# Designing a minibinder for 6-carboxy-5,6,7,8-tetrahydropterin synthase

This site mixes exposed hydrophobic side chains with histidines, acids and free backbone groups, so a binder must cover the greasy parts without stranding the polar ones. The target is 6-carboxy-5,6,7,8-tetrahydropterin synthase from a marine sediment metagenome, possibly one domain of it. All structures and binding outcomes here are computed, and none is measured.

Target: MYRVRKEFRFEAAHQLPNHDGKCKNLHGHSYKFEVFIVGNMPLSHAGGPKEGMLIDFYDVTVAAKEIIGLLDHTFLNDTAKAHLDVDVTTAENLAYGLFNFFFRRISHRPIGGIHVEKVRVWETATAYAEYTG

Starting binder, 71 residues: NRERNIRLLREILEATSAGDLDRVERLVAQVQIEGDSLAVLRHFQRGAKKSKKGAKNFMRIAEVLIEQLSQ

Here is the predicted structure of the unmutated complex.
């Protein structure tokens, strides 16, 4: 079984309305998220343009560009609700929403081959949350 | 104060809708909100200078701040 990982970044502002501290007010992050993909080498890749790849990183990037184009430089409370079905925009919930987004685009395609293992979200350089499906 | 900032943010919405970016810059300079919210407003203002999408997102930020200050 192989694992591959790719990371992506976007910037957004949000608030946590029920928070009892400063996060209740509008503030921003430079987010990073990591998509982890695991599985066995797809037999369909043998002899073709994807030979030797668990997944083409370009295909991961295409999915990432779609969601980043919807979230980047936005008020995340609105856009995470609309595009990830996330109401409370904690790193934990963003990881869950992003996991489902990538799962639908990646894990749905290859039967018995590869799947999204987890998504990790960083709000700062030192703190992350992750969701493992 | 709170009411002054709300009036400024409403003027910012009007100026942004009109495409009057010089007026937006002058209005943003007058906003006196503590903490990270002012930094967010200024960051999104830069996006408004670049595109219609940036202007829409900046206007949404101004609306959120009006709501925040109105509580």
């Amino acid at each position: 079984m192989y694992r591959v990982r790719k990371e992506f970044r976007f910037e957004a502002a949000h608030q946590l309305p029920n928070h009892d501290g400063k996060c209740k007010n509008l503030h921003g992050h430079s987010y990073k998220f990591e998509v982890f993909i695991v599985g066995n080498m797809p037999l369909s890749h043998a002899g073709g343009p994807k030979e030797g790849m668990l997944i083409d990183f370009y295909d991961v990037t295409v999915a990432a560009k779609e969601i980043i184009g919807l979230l980047d430089h936005t008020f995340l409370n609105d856009t995470a609700k609309a595009h990830l079905d996330v109401d409370v925009t904690t790193a934990e919930n963003l990881a869950y929403g992003l996991f489902n987004f990538f799962f639908r685009r990646i894990s749905h395609r290859p039967i018995g081959g590869i799947h999204v293992e987890k998504v990790r979200v960083w709000e700062t350089a030192t703190a992350y949350a992750e969701y493992t499906g | 104060n709170r009411e002054r900032n709300i009036r400024l943010l409403r003027e910012i919405l009007e100026a942004t809708s009109a495409g009057d970016l010089d007026r937006v810059e002058r209005l943003v300079a007058q906003v006196q909100i503590e903490g990270d919210s002012l930094a967010v407003l200024r960051h999104f203002q830069r996006g408004a200078k670049k595109s219609k999408k940036g202007a829409k997102n900046f206007m949404r930020i101004a609306e959120v701040l009006i709501e925040q200050l109105s509580q």

The binder meets the target with helices 3 and 4. Each step applies script-chosen mutations to the incumbent, the best design so far, and is judged against it. Mutated residues are always the binder's.

## Step 1

Glutamate in place of Gln32, with prolines in place of Gly47 and Lys52, is predicted to improve binding. Pro47, in helix 3, packs against target His73, where glycine made no lasting contact. Loop position 32 and helix 4 position 52 stay off the target, and binder Asp36 leaves target His27. The new packing may help, though no mutation is isolated. All three carry forward.

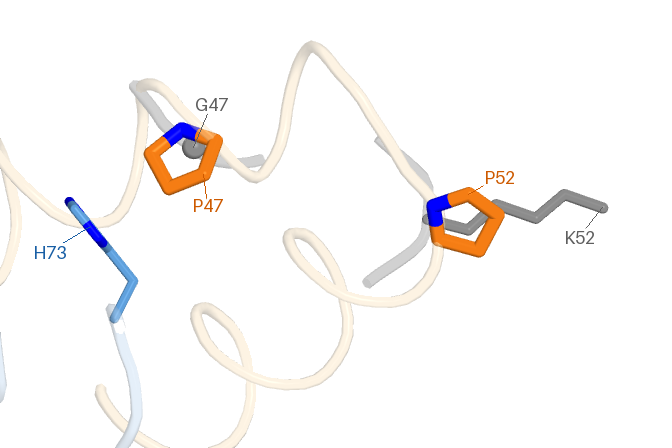
Prolines in place of Gly47 and Lys52 with target His73, showing old side chains in gray, new ones in orange and target residues in blue. Each close-up shows one of several predicted models, with close polar atoms joined by dashes; the text goes by what most predictions agree on, which may be fewer bonds.

## Step 2

Glutamine in place of His43 and alanine in place of Arg60 — predicted effect: unfavorable for binding. Position 43, in helix 3, trades a hydrogen bond to target His73 for one to Glu11. In helix 4, alanine gives up arginine's packing on target Phe75 and its salt bridge to Asp78, plausibly the greater cost.

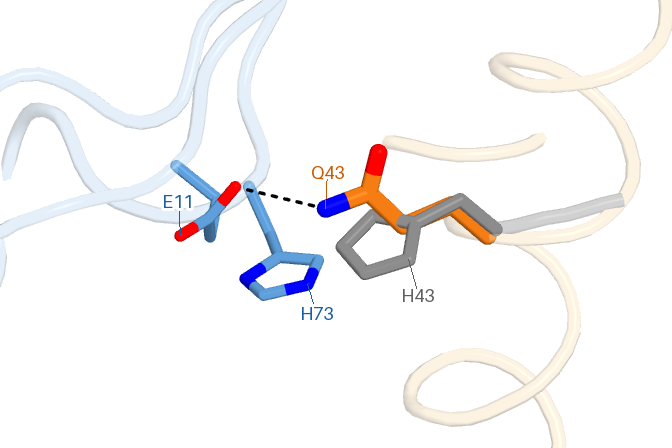
Glutamine in place of His43, with target Glu11 and His73.

## Step 3

Tyrosine in place of Ser37, arginine in place of Lys53 and asparagine in place of Leu65 are expected to yield a much looser binder. Tyr37 lies against target Asn25 and Leu26 but lacks serine's hydrogen bond to the Leu26 backbone, which binder Gln68 also loses. Asn65 only grazes target Leu26, while Arg53 preserves the bond to the target's Gly69 backbone. Lost backbone bonding may be responsible.

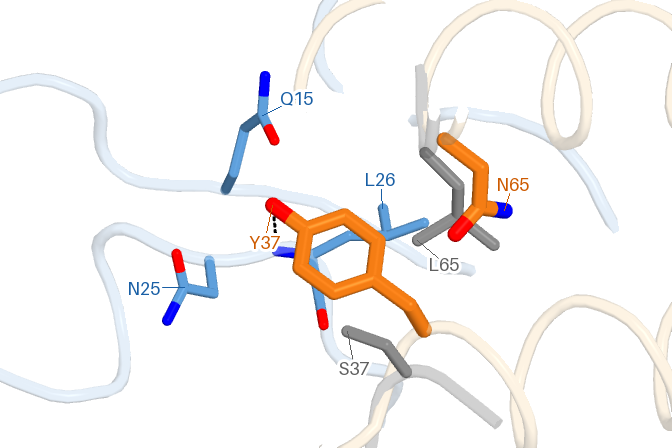
Tyrosine in place of Ser37 and asparagine in place of Leu65, with target Gln15, Asn25 and Leu26.

## Step 4

The predicted effect of glutamate in place of Asn57 is strongly detrimental. This helix 4 position still packs on target Thr74, but its hydrogen bond to the His73 backbone disappears, as does binder Lys53's to target Gly69. A longer side chain with no hydrogen to donate seems ill suited to this loop.

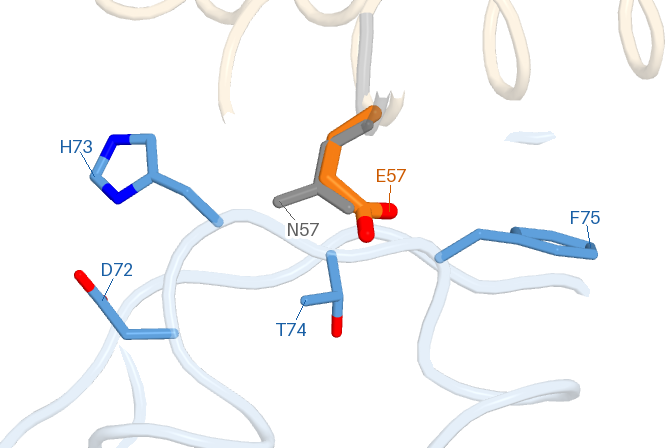
Glutamate in place of Asn57, with target Asp72, His73, Thr74 and Phe75.

## Step 5

The modelled affinity conferred by aspartate in place of Ala39 exceeds the incumbent's. Neither residue holds a contact with the target from this helix 3 position. Binder Gln68 gains a hydrogen bond to target Gln15, but any connection is indirect and unexplained. Asp39 is kept.

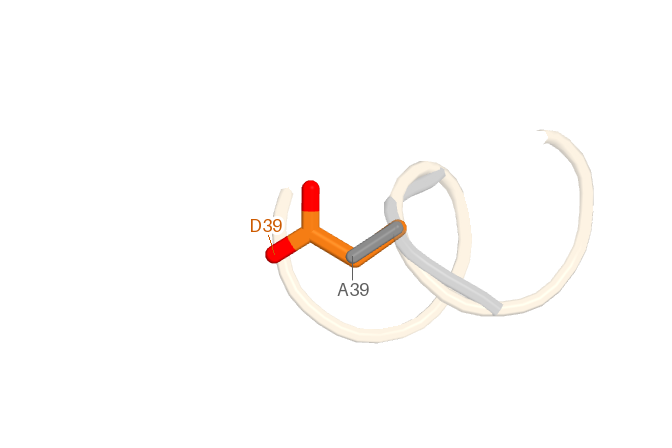
Aspartate in place of Ala39, with no target residue near enough to draw.

## Step 6

Arginine in place of His43, with glutamate in place of Arg46, is expected to improve binding. Histidine's hydrogen bonds to target Glu11 and His73 give way to a glancing contact with His73. Position 46, also in helix 3, stays off the target, and binder Asn57 loses its bond to the target's His73 backbone. These contacts do not explain the gain. Both mutations join the incumbent.

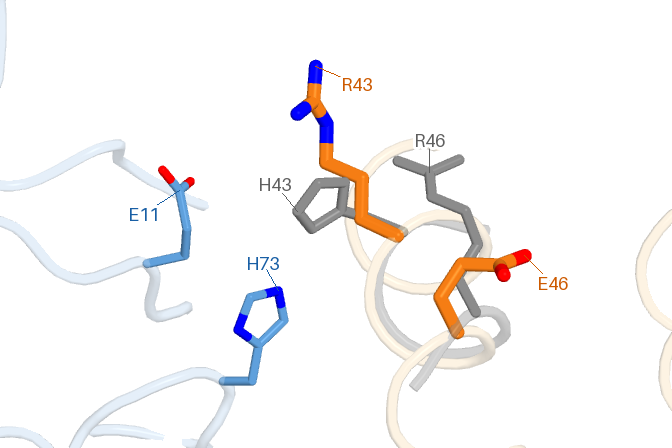
Arginine in place of His43 and glutamate in place of Arg46, with target Glu11 and His73.

## Step 7

Alanine in place of Leu65 — predicted effect: roughly neutral for binding. This helix 4 position stops touching target Leu26, while binder Ser37 begins packing there. Binder Phe44 shifts from target Thr74 toward Glu11. Leucine's contact appears dispensable, although the incumbent retains it.

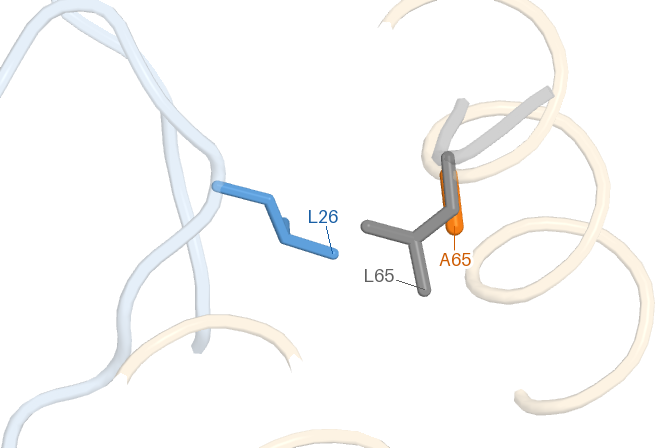
Alanine in place of Leu65, with target Leu26.

## Step 8

Methionine in place of Phe44 and aspartate in place of Asn57 yield a looser binder in the model. From helix 3, phenylalanine spans target Ala12, Ala13, His73 and Thr74, whereas methionine misses the alanines. Asp57, like asparagine here, only brushes the target's His73 and Thr74. Binder Lys53 and Gln68 lose their bonds to target Gly69 and Gln15, respectively. Either reduced coverage or the new charge could be responsible.

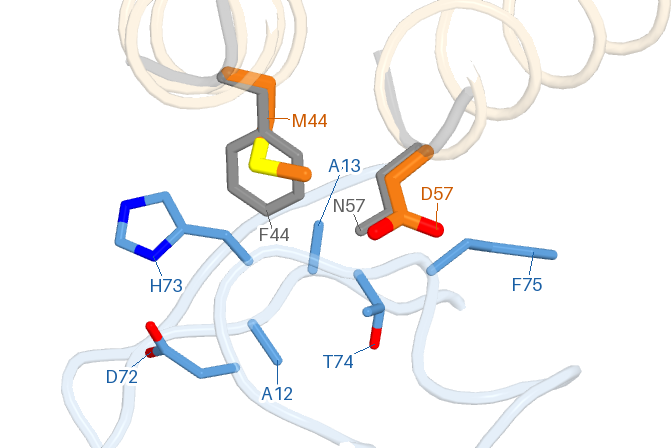
Methionine in place of Phe44 and aspartate in place of Asn57, with target Ala12, Ala13 and Asp72 through Phe75.

## Step 9

The effect of lysine in place of Arg60 and leucine in place of Val64 is computed to be strongly detrimental. Lysine keeps both the packing on target Phe75 and the Asp78 salt bridge. Leu64 adds target Leu26 to valine's Phe75 contact, but binder Ile61 loses Phe75. Crowding along helix 4 is possible, though the contacts hardly explain so large a drop.

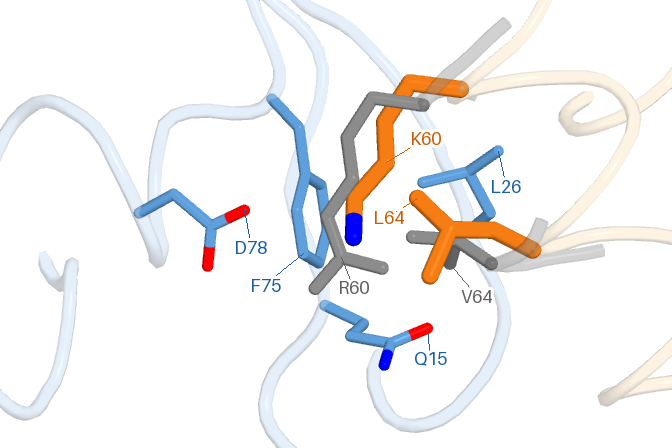
Leucine in place of Val64 and lysine in place of Arg60, with target Gln15, Leu26, Phe75 and Asp78.

## Step 10

The predicted affinity with glutamate in place of Asp36 and lysine in place of Ser37 trails the incumbent's. Glu36 only skims target His27, where aspartate packed. Lys37 rests on target Asn25 without serine's bond to the Leu26 backbone. Short side chains may fit this part of helix 3 better.

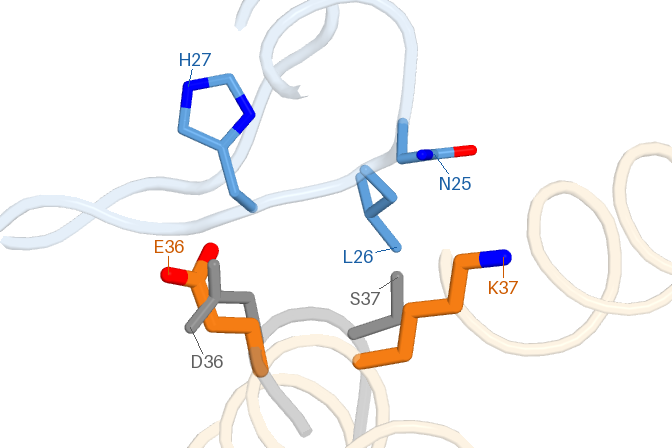
Lysine in place of Ser37 and glutamate in place of Asp36, with target Asn25, Leu26 and His27.

## Step 11

Tyrosine in place of Val40, leucine in place of Arg43 and asparagine in place of Pro47 are predicted to impair binding severely. Valine nestles among target Ala13, Leu26 and His27, while tyrosine leaves Leu26 and hydrogen-bonds to the Gly28 backbone. Leu43 makes only slight contact, and Asn47 still packs on target His73. Binder Phe44 loses target Ala12, suggesting that the added bulk shifts helix 3.

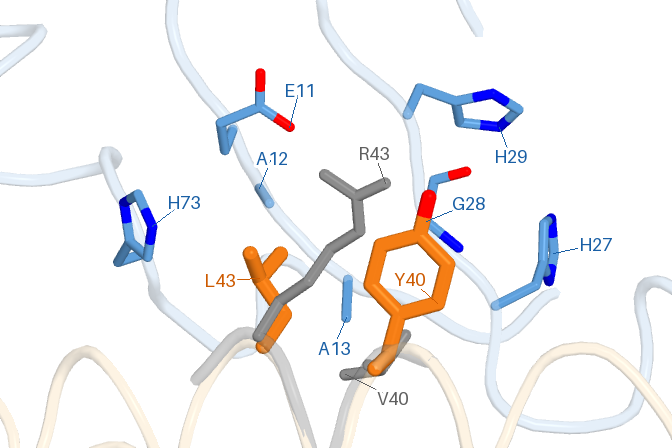
Tyrosine in place of Val40 and leucine in place of Arg43, with target Glu11 through Ala13, His27 through His29, and His73.

## Step 12

Glutamate in place of Ser37, leucine in place of Phe44 and phenylalanine in place of Leu65 — predicted effect: strongly unfavorable for binding. Glu37 forfeits the backbone bond to target Leu26, and Leu44 no longer reaches target Ala12 or Thr74. Phe65 packs on target Leu26, but binder Ile61 stops doing so. Any of these losses could contribute.

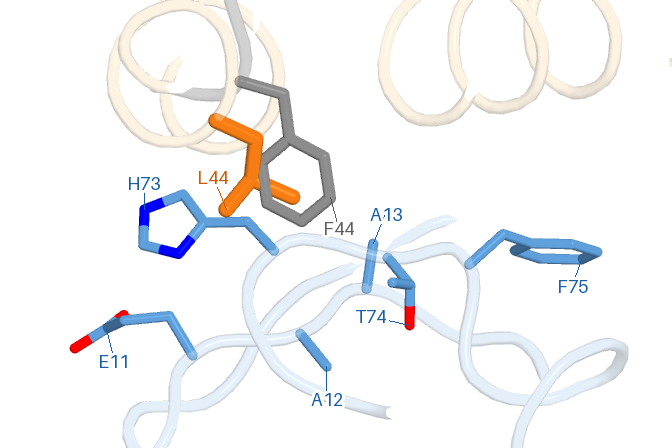
Leucine in place of Phe44, with target Glu11 through Ala13 and His73 through Phe75.

## Step 13

Glutamine in place of Arg60 is expected to yield a looser binder. Packing on target Phe75 survives, but the salt bridge to Asp78 becomes a hydrogen bond from a neutral amide. Charge likely matters here, although step 9 shows that keeping it is no guarantee.

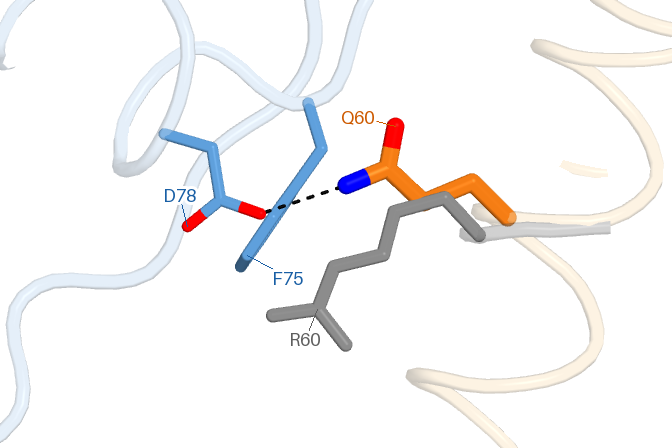
Glutamine in place of Arg60, with target Phe75 and Asp78.

## Step 14

The modelled effect of histidine in place of Gln68 is detrimental. From helix 4, glutamine hydrogen-bonds to target Gln15 and the Leu26 backbone while packing on Asn25. Histidine packs on and bonds to Asn25 alone. Its rigid ring seemingly cannot bridge the same partners as the flexible amide.

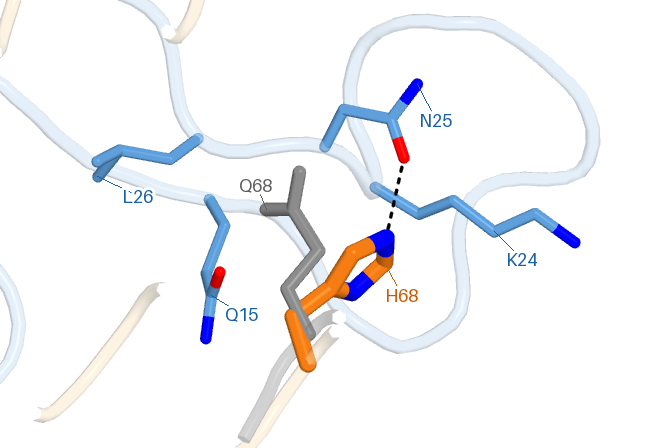
Histidine in place of Gln68, with target Gln15, Lys24, Asn25 and Leu26.

## Step 15

The predicted affinity conferred by tyrosine in place of Val64 and histidine in place of Leu65 falls far below the incumbent's. The old residues pack on target Phe75 and Leu26, respectively, but the variant cannot be placed reliably, so its contacts are unknown. The rings may overfill this hydrophobic patch.

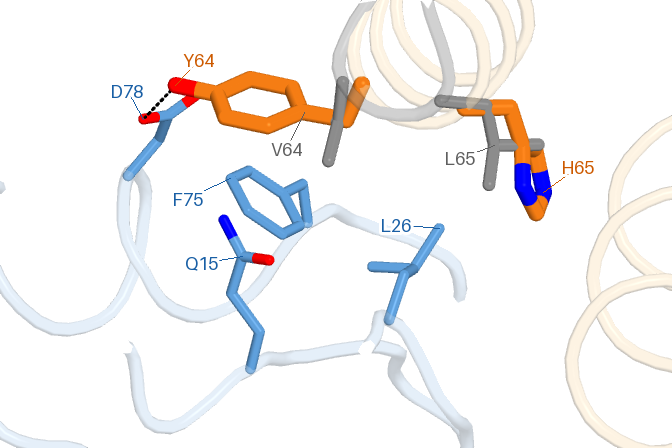
Tyrosine in place of Val64 and histidine in place of Leu65, with target Gln15, Leu26, Phe75 and Asp78.

## Step 16

Leucine in place of Asn57 is expected to impair binding severely. Leucine packs on target Thr74, whereas asparagine only brushes Asp72, His73 and Thr74. Asparagine's backbone bond comes and goes between designs, so it is an incomplete explanation. Together with step 4, this suggests that the polar loop prefers a small, neutral amide.

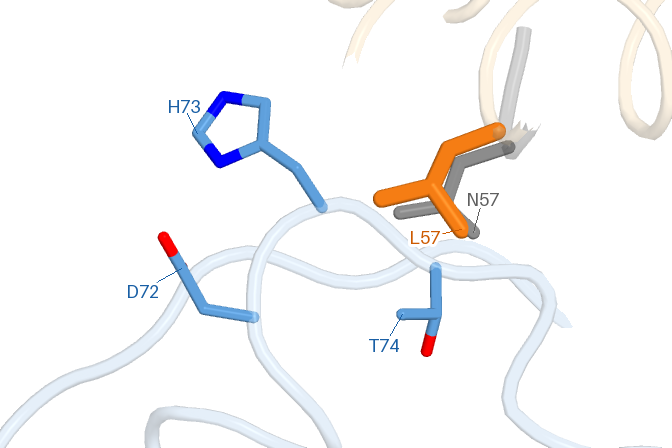
Leucine in place of Asn57, with target Asp72, His73 and Thr74.

## Step 17

Leucine in place of Arg60 — predicted effect: strongly unfavorable for binding. It packs on target Phe75 but offers Asp78 nothing, and binder Gln68 loses target Gln15. Alanine in step 2 cost less, albeit in another background, so nonpolar bulk beside the acid may add to the penalty of losing the salt bridge.

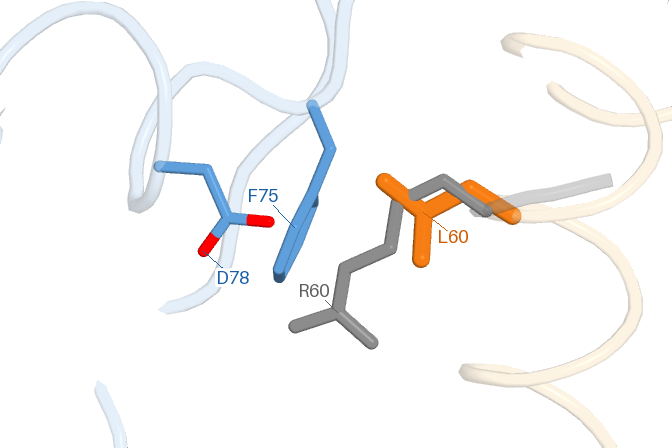
Leucine in place of Arg60, with target Phe75 and Asp78.

## Step 18

Isoleucine in place of Asp36 and tyrosine in place of Leu65 yield a looser binder in the model. Ile36 abandons target His27. Tyr65 maintains packing on target Leu26, but binder Ser37 loses its backbone bond there and Val40 its packing. The bulkier ring may push these neighbors away.

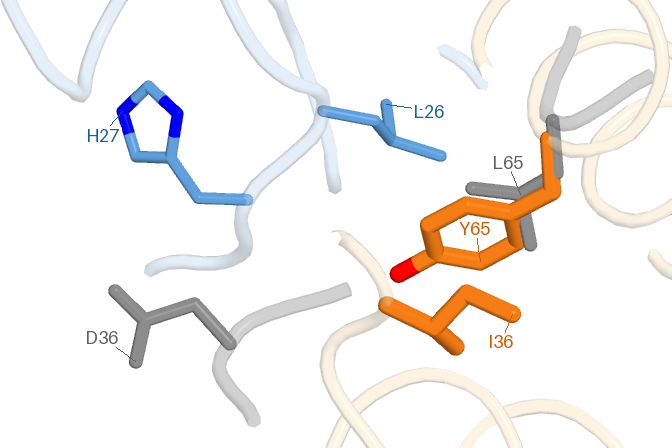
Tyrosine in place of Leu65 and isoleucine in place of Asp36, with target Leu26 and His27.

## Step 19

The effect of histidine in place of Val40, alanine in place of Asn57 and histidine in place of Arg60 is predicted to be strongly detrimental. No trustworthy binding arrangement emerges. Valine's hydrophobic fit, asparagine's amide and arginine's salt bridge to target Asp78 are all replaced together, so their shares cannot be separated.

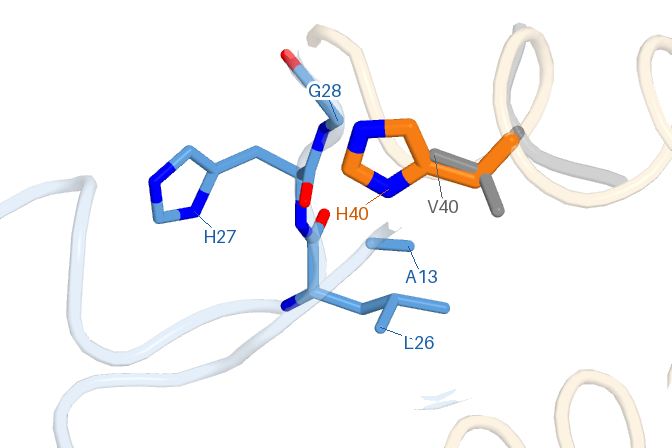
Histidine in place of Val40, laid onto the earlier design's pose, with target Ala13, Leu26, His27 and Gly28.

## What the target wants

The best design is the incumbent from step 6, carrying Glu32, Asp39, Arg43, Glu46, Pro47 and Pro52. It is predicted to bind far better than the start, with a confidently modelled interface.

Final binder: NRERNIRLLREILEATSAGDLDRVERLVAQVEIEGDSLDVLRRFQEPAKKSPKGAKNFMRIAEVLIEQLSQ

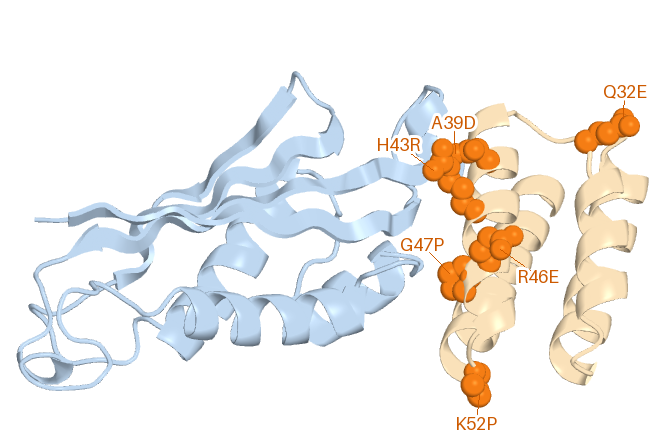
The final complex, with the target pale blue, the binder pale orange and side chains that differ from the start as orange spheres.

On helix 3, the predictions favor short Asp36 against target His27, Ser37 bonding to the Leu26 backbone, and compact Val40 among Ala13, Leu26 and His27. They also favor aromatic Phe44 across the target's alanines, His73 and Thr74, with Pro47 beside His73. These preferences rest on combined mutations, whereas Asp39 is predicted to help on its own without touching the target.

On helix 4, single mutations give firmer support to a small amide at 57, arginine at 60 for target Phe75 and Asp78, and glutamine at 68 for target Gln15 and the Leu26 backbone. Binder Lys53 bonds to the target's Gly69 backbone, and Ile61 and Val64 cover its hydrophobic patch, while position 65 tolerates alanine.

The predictions argue against acidic or greasy residues at 57 and against removing the charge at 60. More tentatively, they disfavor extra bulk at 37, 40 and 64, and rings at 65.